# Substitutions in an antibody Fv against a DUF4440 protein

The target is a DUF4440 domain-containing protein from Gammaproteobacteria, possibly shown here as a single domain.

Target sequence: MKQLSEIRSNWHNSFLRGDVEILKDIEMPSFKAVNELGIECRDARYSTINKRVSDGRWFKSSVYASDVSLDILELGDTCIITGLGEIRSKDSTIRRIFFSEIWIKINEGWKINQIHTSNANI

The site centers on strand residues Asp67 to Glu74, with Cys79, Leu84 and Trp110 nearby and Gln3, Leu4 and Ser5 contributed by the N-terminal loop and helix.

Starting Fv: VH: EVQLVESGGGLMRPGGSLKLSCAASGFTFSNYYDSWVRQTPEKRLEWVAYISQKGIFVYYADTEKGRFTISRDNAKNTLYLQLSSLKIEDTAMYYCVRVVQLRTPLLYWGQGTSVTVSS VL: DIKMTQSPSSMYASLGERVTFTCKASQDIQNMLSWFQQRPGKSPKTLIYRASNLADGVPSRFSGSGSGQDYSLTISSLEYEDMGVYFCLQLFAMQKTFGGGTKLELK

Predicted structure:
């Protein structure tokens, strides 16, 4: 079974690339993305990503995620990761985000079931 | 009564490999992560790697990319550091460090095990 | 990486003297700072956690203060056993980083 840190890195990269097929492998069917604008279910999220990729309105290939600070709470088959992260392009910060992620261990490995995000000041 | 005891250090040539161990005992904390910290001959302290309590999350310093592997065996209450492709600059005292209390981190240090890499 | 700058690099002080060491972070570390003492030939020993909390078994003459980027460790009345090197450490960022240390020597 791959370590959660490795799966989570793949999840970041796949999201930034807009690779919904890989996101399907990592996100639970019940996955929810929550922010100040609302709650987005998994399939609606994939439709949004696919549309923005096709319109050229998704992230550039040079953009990457970087964790600034993490707290990791392991609760049996559940792991809660809370922290501060950045989406960056080379030396510039594009977005700074507080987040809370809920990861669940199932037979196939670790899957993410929920993320809450809020924008942080750069 | 808490205790961290490192072992497995020694004298190595460049390119060699070594596995360090740290036995933990006496701890009752419910949340923690375990780490390796090294002190160079110049007395500079460097955080090398850390691993979550159940081993599901690991982090490595950039300077160690691909050469070191942190792991744990919770049945033996033991932390490991596999050092590979050793370089002279890896010469240091290696300390096992347990960090308890996530947002109010409190550190417990072992006594260290010495690694010397020379030609 | 967050750079931790300790001042002074070394200090001479007399028994009974009040001494203060400083540690500056290159960015806000939200009080996730620890202080350690390393006596000659020994492993580091935790003195202070989360900037101001005294670790168990540490004498009350030690105290920590500060916030944001600026932190201090104070010994209210220096004792002989306080000789050694004092390090700060930030635990906020992914890469945990130490200061360069302050060596305290008896005058």
């Amino acid at each position: 079974m791959k370590q959660l840190s490795e799966i989570r890195s793949n999840w970041h990269n796949s999201f930034l690339r807009g690779d919904v097929e890989i996101l399907k492998d990592i996100e639970m069917p019940s996955f929810k993305a929550v922010n100040e604008l609302g709650i987005e279910c998994r399939d609606a999220r994939y439709s949004t990503i696919n549309k923005r990729v096709s319109d050229g309105r998704w992230f550039k290939s040079s953009v990457y995620a970087s964790d600034v600070s993490l707290d990791i709470l392991e609760l049996g088959d559940t792991c809660i990761i809370t922290g501060l992260g950045e989406i960056r392009s080379k030396d510039s910060t594009i977005r700074r985000i507080f987040f809370s992620e809920i990861w669940i261990k199932i037979n196939e490995g670790w899957k993410i079931n929920q993320i809450h995000t809020s924008n942080a000041n750069i | 009564e808490v205790q961290l005891v490192e072992s497995g250090g020694g004298l190595m040539r460049p390119g060699g490999s070594l596995k360090l161990s740290c036995a933990a005992s006496g701890f009752t904390f419910s949340n923690y992560y375990d780490s390796w910290v090294r002190q160079t001959p110049e007395k500079r302290l460097e955080w090398v790697a850390y691993i979550s309590q159940k081993g599901i999350f690991v982090y490595y310093a950039d300077t160690e990319k691909g050469r070191f592997t942190i792991s744990r065996d919770n049945a033996k209450n033991t932390l490991y550091l596999q050092l590979s492709s050793l370089k002279i600059e890896d010469t240091a005292m290696y300390y096992c460090v347990r960090v308890v209390q996530l947002r109010t981190p409190l550190l417990y240090w072992g006594q260290g095990t010495s690694v010397t890499v020379s030609s | 990486d967050i750079k931790m700058t300790q001042s002074p690099s070394s200090m001479y002080a007399s028994l009974g003297e009040r001494v203060t060491f400083t540690c500056k972070a290159s960015q806000d570390i939200q009080n996730m700072l620890s202080w350690f003492q390393q006596r000659p030939g020994k492993s580091p020993k935790t003195l202070i956690y989360r900037a101001s909390n005294l670790a168990d078994g540490v004498p009350s003459r030690f105290s920590g203060s500060g916030s944001g980027q600026d932190y201090s460790l104070t010994i209210s009345s220096l004792e002989y056993e306080d000789m050694g090197v004092y390090f700060c450490l930030q635990l906020f960022a992914m890469q945990k980083t130490f200061g360069g240390g302050t060596k305290l020597e008896l005058k």

Binder residues are marked VH or VL and numbered sequentially along each chain; unmarked numbered residues belong to the target. Every structure and outcome here is computed, and none is measured. Each design is built from, and compared with, the best so far, called the baseline.

## 1. What happens with VH L102K and VL F92V?

VH Leu102 grazes Asp71 and Ile72, while VL Phe92 rests against Val68 and Ser69 and hydrogen-bonds to Ser69 through its backbone. The design scores far below the baseline. No reliable complex emerges. Losing the ring may matter, but the added charge could too.

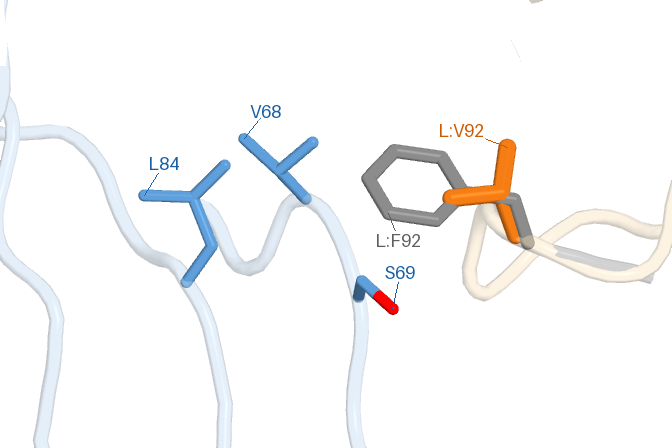
VL F92V, overlaid on the earlier pose near Val68, Ser69 and Leu84, with the old side chain gray, the new one orange and target residues blue. Dashes in these pictures mark polar contacts in a single prediction; the text goes by what most predictions agree on, which may be fewer bonds.

## 2. How do VH Q53S and I56N fare?

In CDR-H2, VH Gln53 hydrogen-bonds to Glu74 through its backbone. VH Ile56 pairs its backbone with Leu4 and Ser5 and touches Leu4, Glu74, Cys79 and Trp110. The pair is predicted to be advantageous and enters the baseline.

Both new side chains hydrogen-bond to Glu74, and the backbone pairing survives. Small donors probably suit this carboxylate, outweighing a lost salt bridge between VH Arg103 and Asp71, though neither substitution is tested alone.

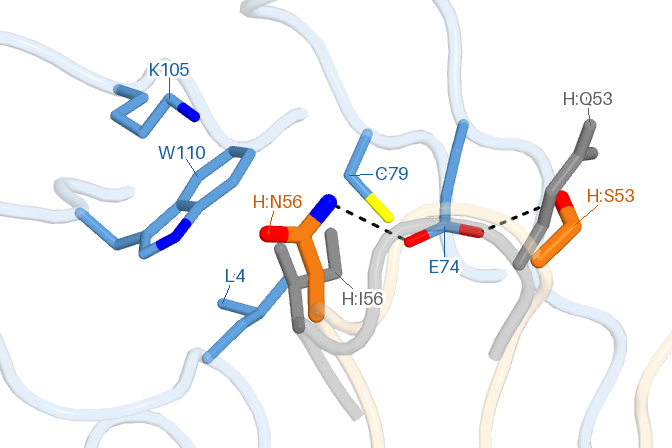
VH I56N and Q53S near Leu4, Glu74, Cys79 and Trp110.

## 3. What does VL M94F do?

VL Met94, in CDR-L3, lies along Asp67, Ser69 and Leu70 and pairs its backbone with Val68. The substitution is predicted to be severely damaging. The Fv has no dependable placement, suggesting that a rigid ring cannot fit where flexible methionine does.

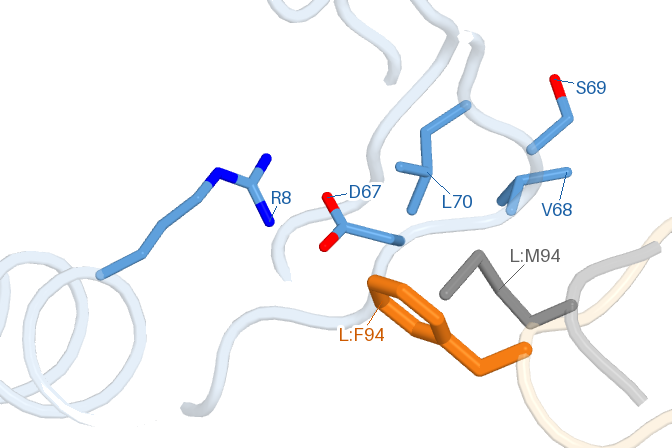
VL M94F beside Asp67, Val68, Ser69 and Leu70.

## 4. What follows from VH Q101N and VL A93F?

VH Gln101 makes no consistent target contact, and VL Ala93 only brushes Val68. The calculation favors this design, which becomes the baseline. VL Phe93 now rests on Val68, while VH Asn101 still lacks a steady contact. Added hydrophobic contact is a plausible reason, but the substitutions are not separated.

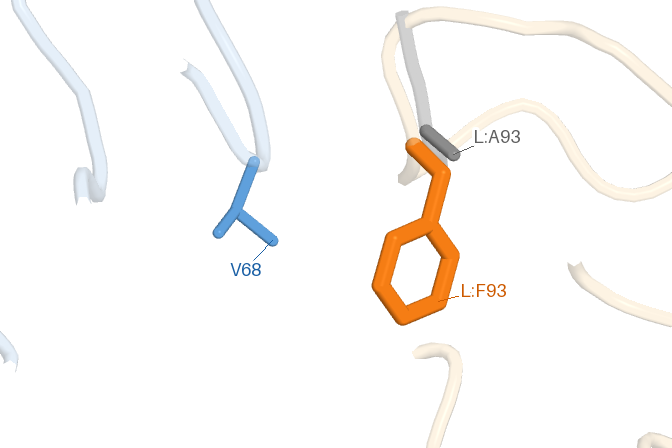
VL A93F beside Val68.

## 5. How do VH F57Y and R103G compare?

VH Phe57 sits against Ser5, Leu70 and Ile72, and VH Arg103 now scarcely reaches Asp71. Together the substitutions are predicted to weaken binding.

The tyrosine keeps the ring's contacts and adds Ile81, but the glycine makes no steady contact. VH Asn56 loses its backbone bond to Ser5, and VH Leu102 loses contact with Asp71. Glycine may loosen CDR-H3, although either change could contribute.

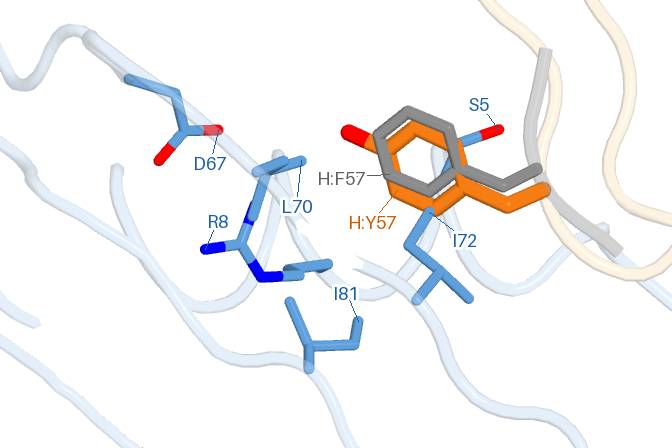
VH F57Y near Ser5, Leu70, Ile72 and Ile81.

## 6. What comes of VH S52L and S53G?

Both VH serines hydrogen-bond to Glu74. This design is strongly disfavored by the calculation. No trustworthy pose is found, plausibly because both hydroxyls disappear and leucine crowds the carboxylate.

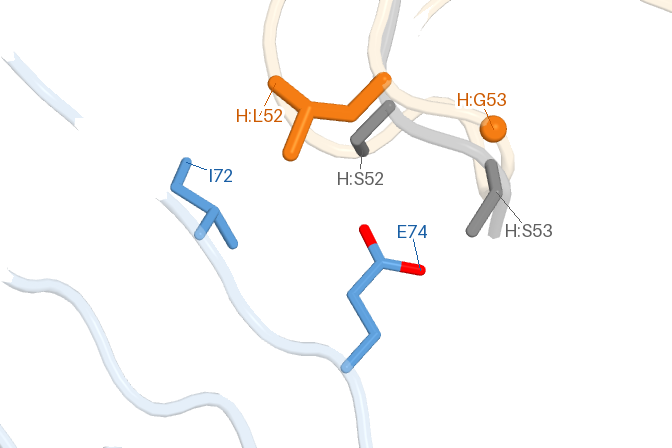
VH S52L and S53G near Ile72 and Glu74.

## 7. What is the effect of VH G55D with F57Y?

VH Gly55 hydrogen-bonds to Gln3 through its backbone, and VH Phe57 covers Ser5, Leu70 and Ile72. The pair is predicted to be tolerated, leaving the baseline unchanged.

Both positions keep their contacts, and VH Tyr33 gains hydrogen bonds to Asp71 and the Ile72 backbone without a net benefit. Tyrosine can apparently replace this phenylalanine, which casts more suspicion on VH R103G in design 5.

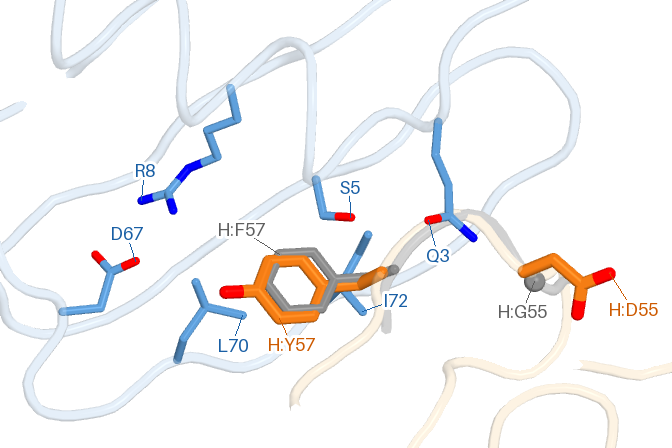
VH F57Y and G55D near Gln3, Ser5, Leu70 and Ile72.

## 8. Where do VH F57D and VL M94Y lead?

VH Phe57 meets Ser5, Leu70 and Ile72, while VL Met94 runs from Asp67 to Leu70. The result falls far below the baseline. The complex cannot be modelled with confidence. A charge against hydrophobic residues is probably costly, and the tyrosine may repeat the ring problem of design 3.

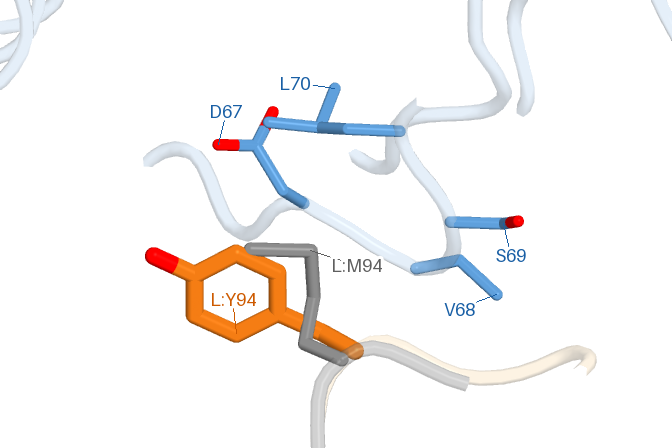
VL M94Y, overlaid on the earlier pose beside Asp67 to Leu70.

## 9. What about VL M94L?

VL Met94 touches each residue from Asp67 to Leu70. Leucine is predicted to weaken binding. It keeps the backbone bond to Val68 but no longer nestles against Val68 or Ser69, so its shorter, branched shape seems to follow the strand less well.

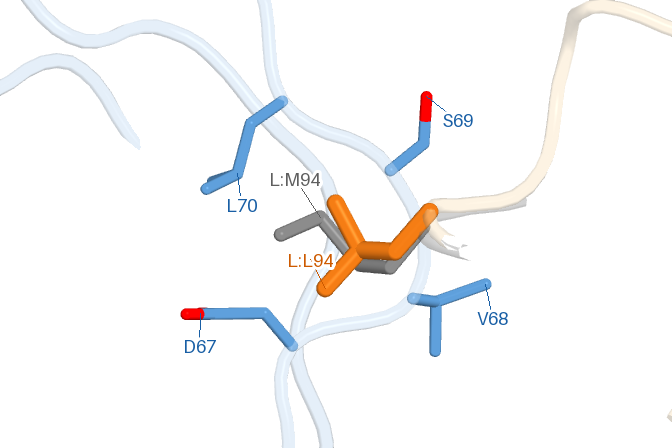
VL M94L beside Asp67, Val68, Ser69 and Leu70.

## 10. How does VL F92N fare?

In this baseline, VL Phe92 contacts Ser69 and Leu84 and hydrogen-bonds to Ser69 through its backbone. The calculation disfavors the substitution. Asparagine merely skims Val68 and Ser69, and the hydrogen bond is gone. The large ring probably helps seat the loop on the strand.

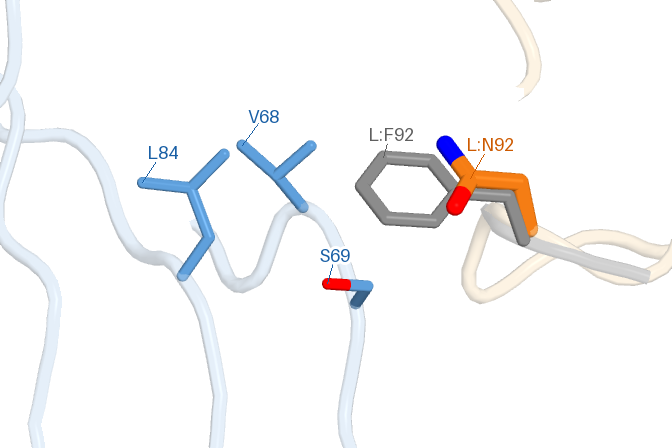
VL F92N near Val68, Ser69 and Leu84.

## 11. What does VH K54L do?

VH Lys54 leans on Glu74 and hydrogen-bonds to it through its backbone. The design scores level with the baseline, which stays in place. Leucine preserves both interactions, suggesting that the positive charge contributes little.

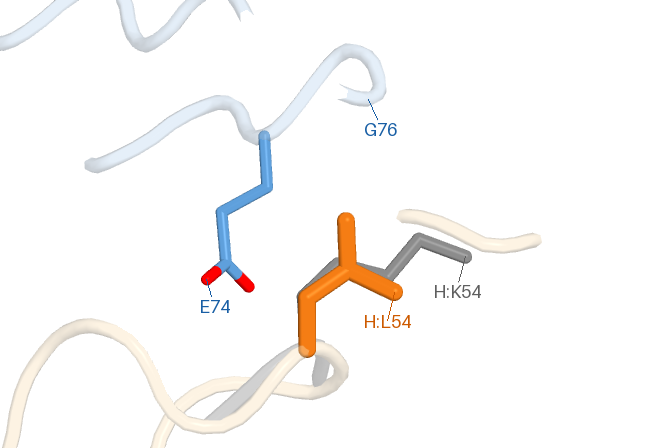
VH K54L near Glu74 and Gly76.

## 12. What happens with VH S53R and G55H?

VH Ser53 bonds to Glu74 through both hydroxyl and backbone, and the VH Gly55 backbone bonds to Gln3. The pair is predicted to be damaging.

Those bonds vanish, and both new residues make only glancing contact. Although arginine complements glutamate in charge, the added bulk probably displaces the loop; either residue could be responsible.

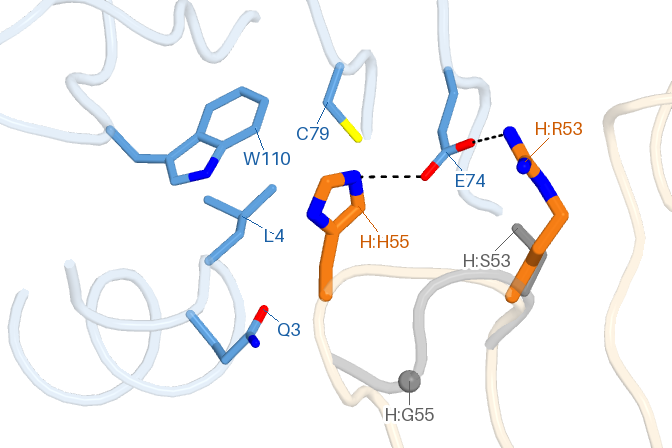
VH G55H and S53R near Gln3, Leu4, Glu74 and Trp110, with the old binder overlaid on the new pose.

## 13. What follows from VH L102F?

VH Leu102, in CDR-H3, rests against Asp71. The substitution is predicted to strengthen binding and is carried forward.

The phenylalanine itself has no steady target contact. Instead, VH Asn31 gains a hydrogen bond to the Glu74 backbone, and VH Tyr33 bonds to Asp71 and the Ile72 backbone. The ring may reposition CDR-H1 indirectly, but similar VH Tyr33 bonds brought no net gain in design 7, so the explanation is incomplete.

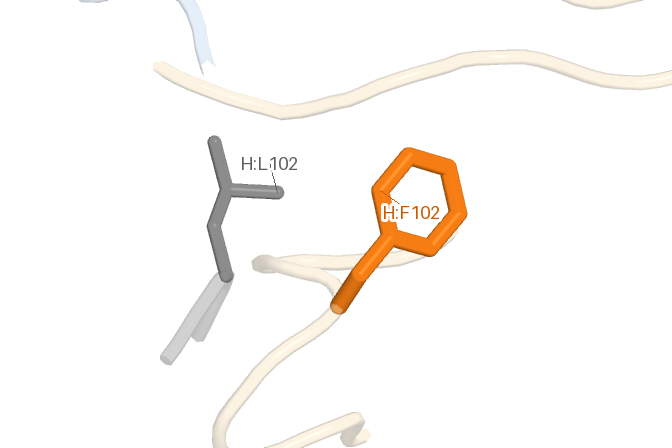
VH L102F, with the old binder overlaid on the new pose and no target residue close enough to draw.

## 14. How do VH N56F and F57Y compare?

VH Asn56 hydrogen-bonds to Glu74, pairs with the Leu4 and Ser5 backbone, and touches Leu4, Cys79 and Trp110. VH Phe57 covers Ser5, Leu70 and Ile72. This design scores below the baseline.

The tyrosine keeps its contacts, but VH Phe56 loses the side-chain bond to Glu74 and the pairing with Ser5, and VH Gly55 releases Gln3. Since design 7 tolerates the tyrosine, the bulky, nonpolar VH Phe56 is the likelier cause.

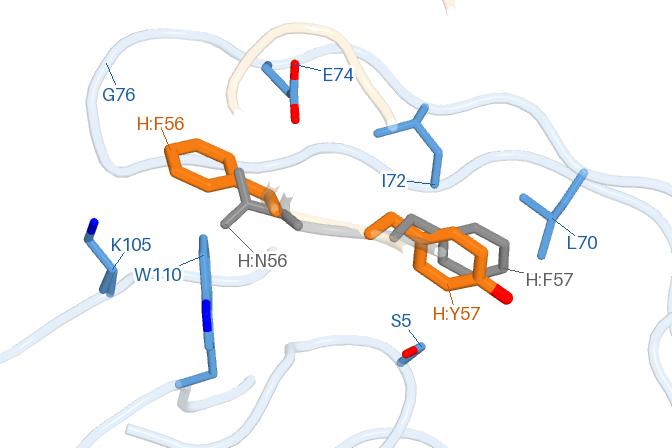
VH N56F and F57Y near Ser5, Leu70, Ile72, Glu74 and Trp110.

## 15. What comes of VH S52F and K54N?

VH Ser52 bonds to Glu74 through its hydroxyl, and VH Lys54 through its backbone. The calculation heavily disfavors the pair. No credible complex results. Because the lysine is replaceable in design 11, suspicion falls on exchanging the serine for a bulky residue, as in design 6.

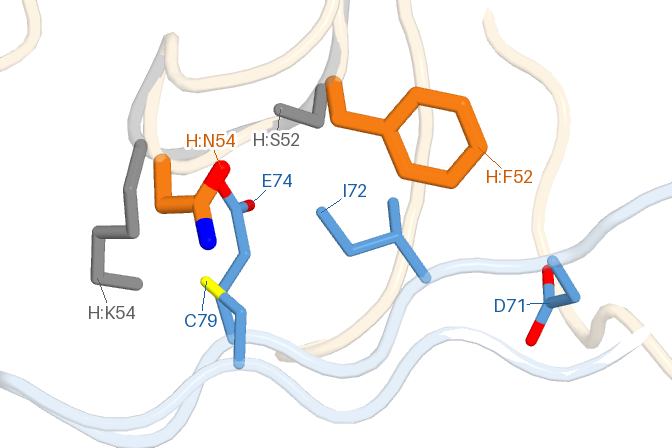
VH S52F and K54N, overlaid on the earlier pose near Asp71, Ile72, Glu74 and Cys79.

## 16. What is the effect of VL M94N?

VL Met94 contacts Asp67, Ser69 and Leu70 and pairs with the Val68 backbone. Asparagine is predicted to be damaging.

It keeps that pairing and adds a hydrogen bond to the Leu70 backbone, but retains close packing only with Ser69. VH Asn56 also loses its bond to Ser5, and VL Phe92 its contact with Val68. The new bond apparently cannot replace methionine's reach.

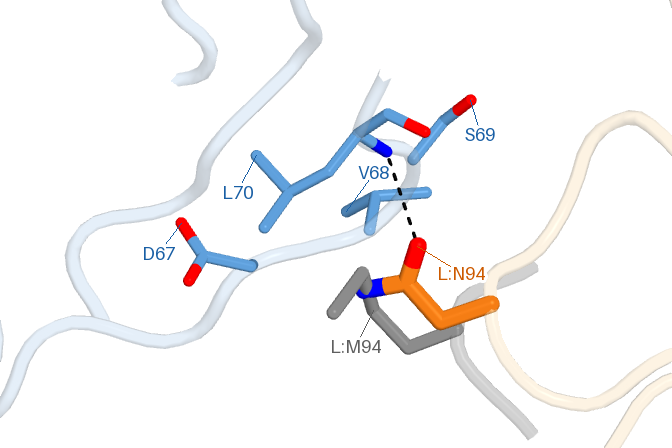
VL M94N beside Asp67, Val68, Ser69 and Leu70.

## What this target wants from a binder

Design 13 is the best overall, carrying VH Q53S, I56N, Q101N and L102F with VL A93F. It scores far above the start, and its interface is modelled with confidence.

Final Fv: VH: EVQLVESGGGLMRPGGSLKLSCAASGFTFSNYYDSWVRQTPEKRLEWVAYISSKGNFVYYADTEKGRFTISRDNAKNTLYLQLSSLKIEDTAMYYCVRVVNFRTPLLYWGQGTSVTVSS VL: DIKMTQSPSSMYASLGERVTFTCKASQDIQNMLSWFQQRPGKSPKTLIYRASNLADGVPSRFSGSGSGQDYSLTISSLEYEDMGVYFCLQLFFMQKTFGGGTKLELK

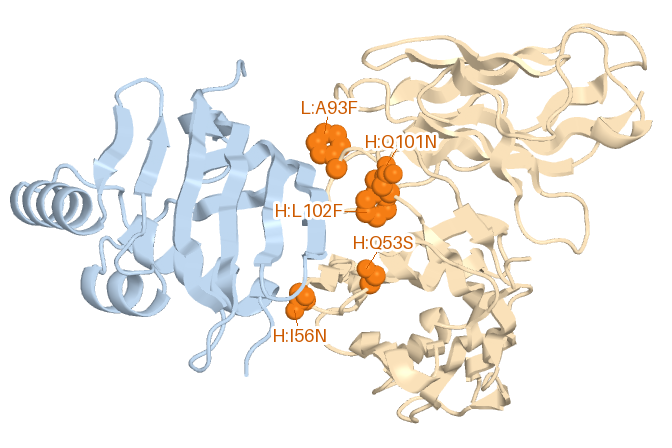
The final complex, with the target pale blue, the binder pale orange and side chains that differ from the start as orange spheres.

Around Glu74, the predictions favor small hydrogen-bond donors: VH Ser52, Ser53 and Asn56. This loop also uses its backbone to hold Gln3, Leu4 and Ser5, and VH position 54 accepts lysine or leucine. Against Leu70 and Ile72, they favor an aromatic ring at VH position 57. VH Phe102 appears to help indirectly, with VH Asn31 and Tyr33 bonding to the strand.

From Asp67 to Leu70, the predictions favor VL Phe92 and the long, flexible VL Met94, with VL Phe93 a probable help against Val68.

They disfavor shrinking VL Phe92 and every replacement tried for VL Met94, especially rings. On the evidence of paired substitutions, they also argue against bulky residues at VH positions 52, 53 and 56, aspartate at VH 57 and glycine at VH 103.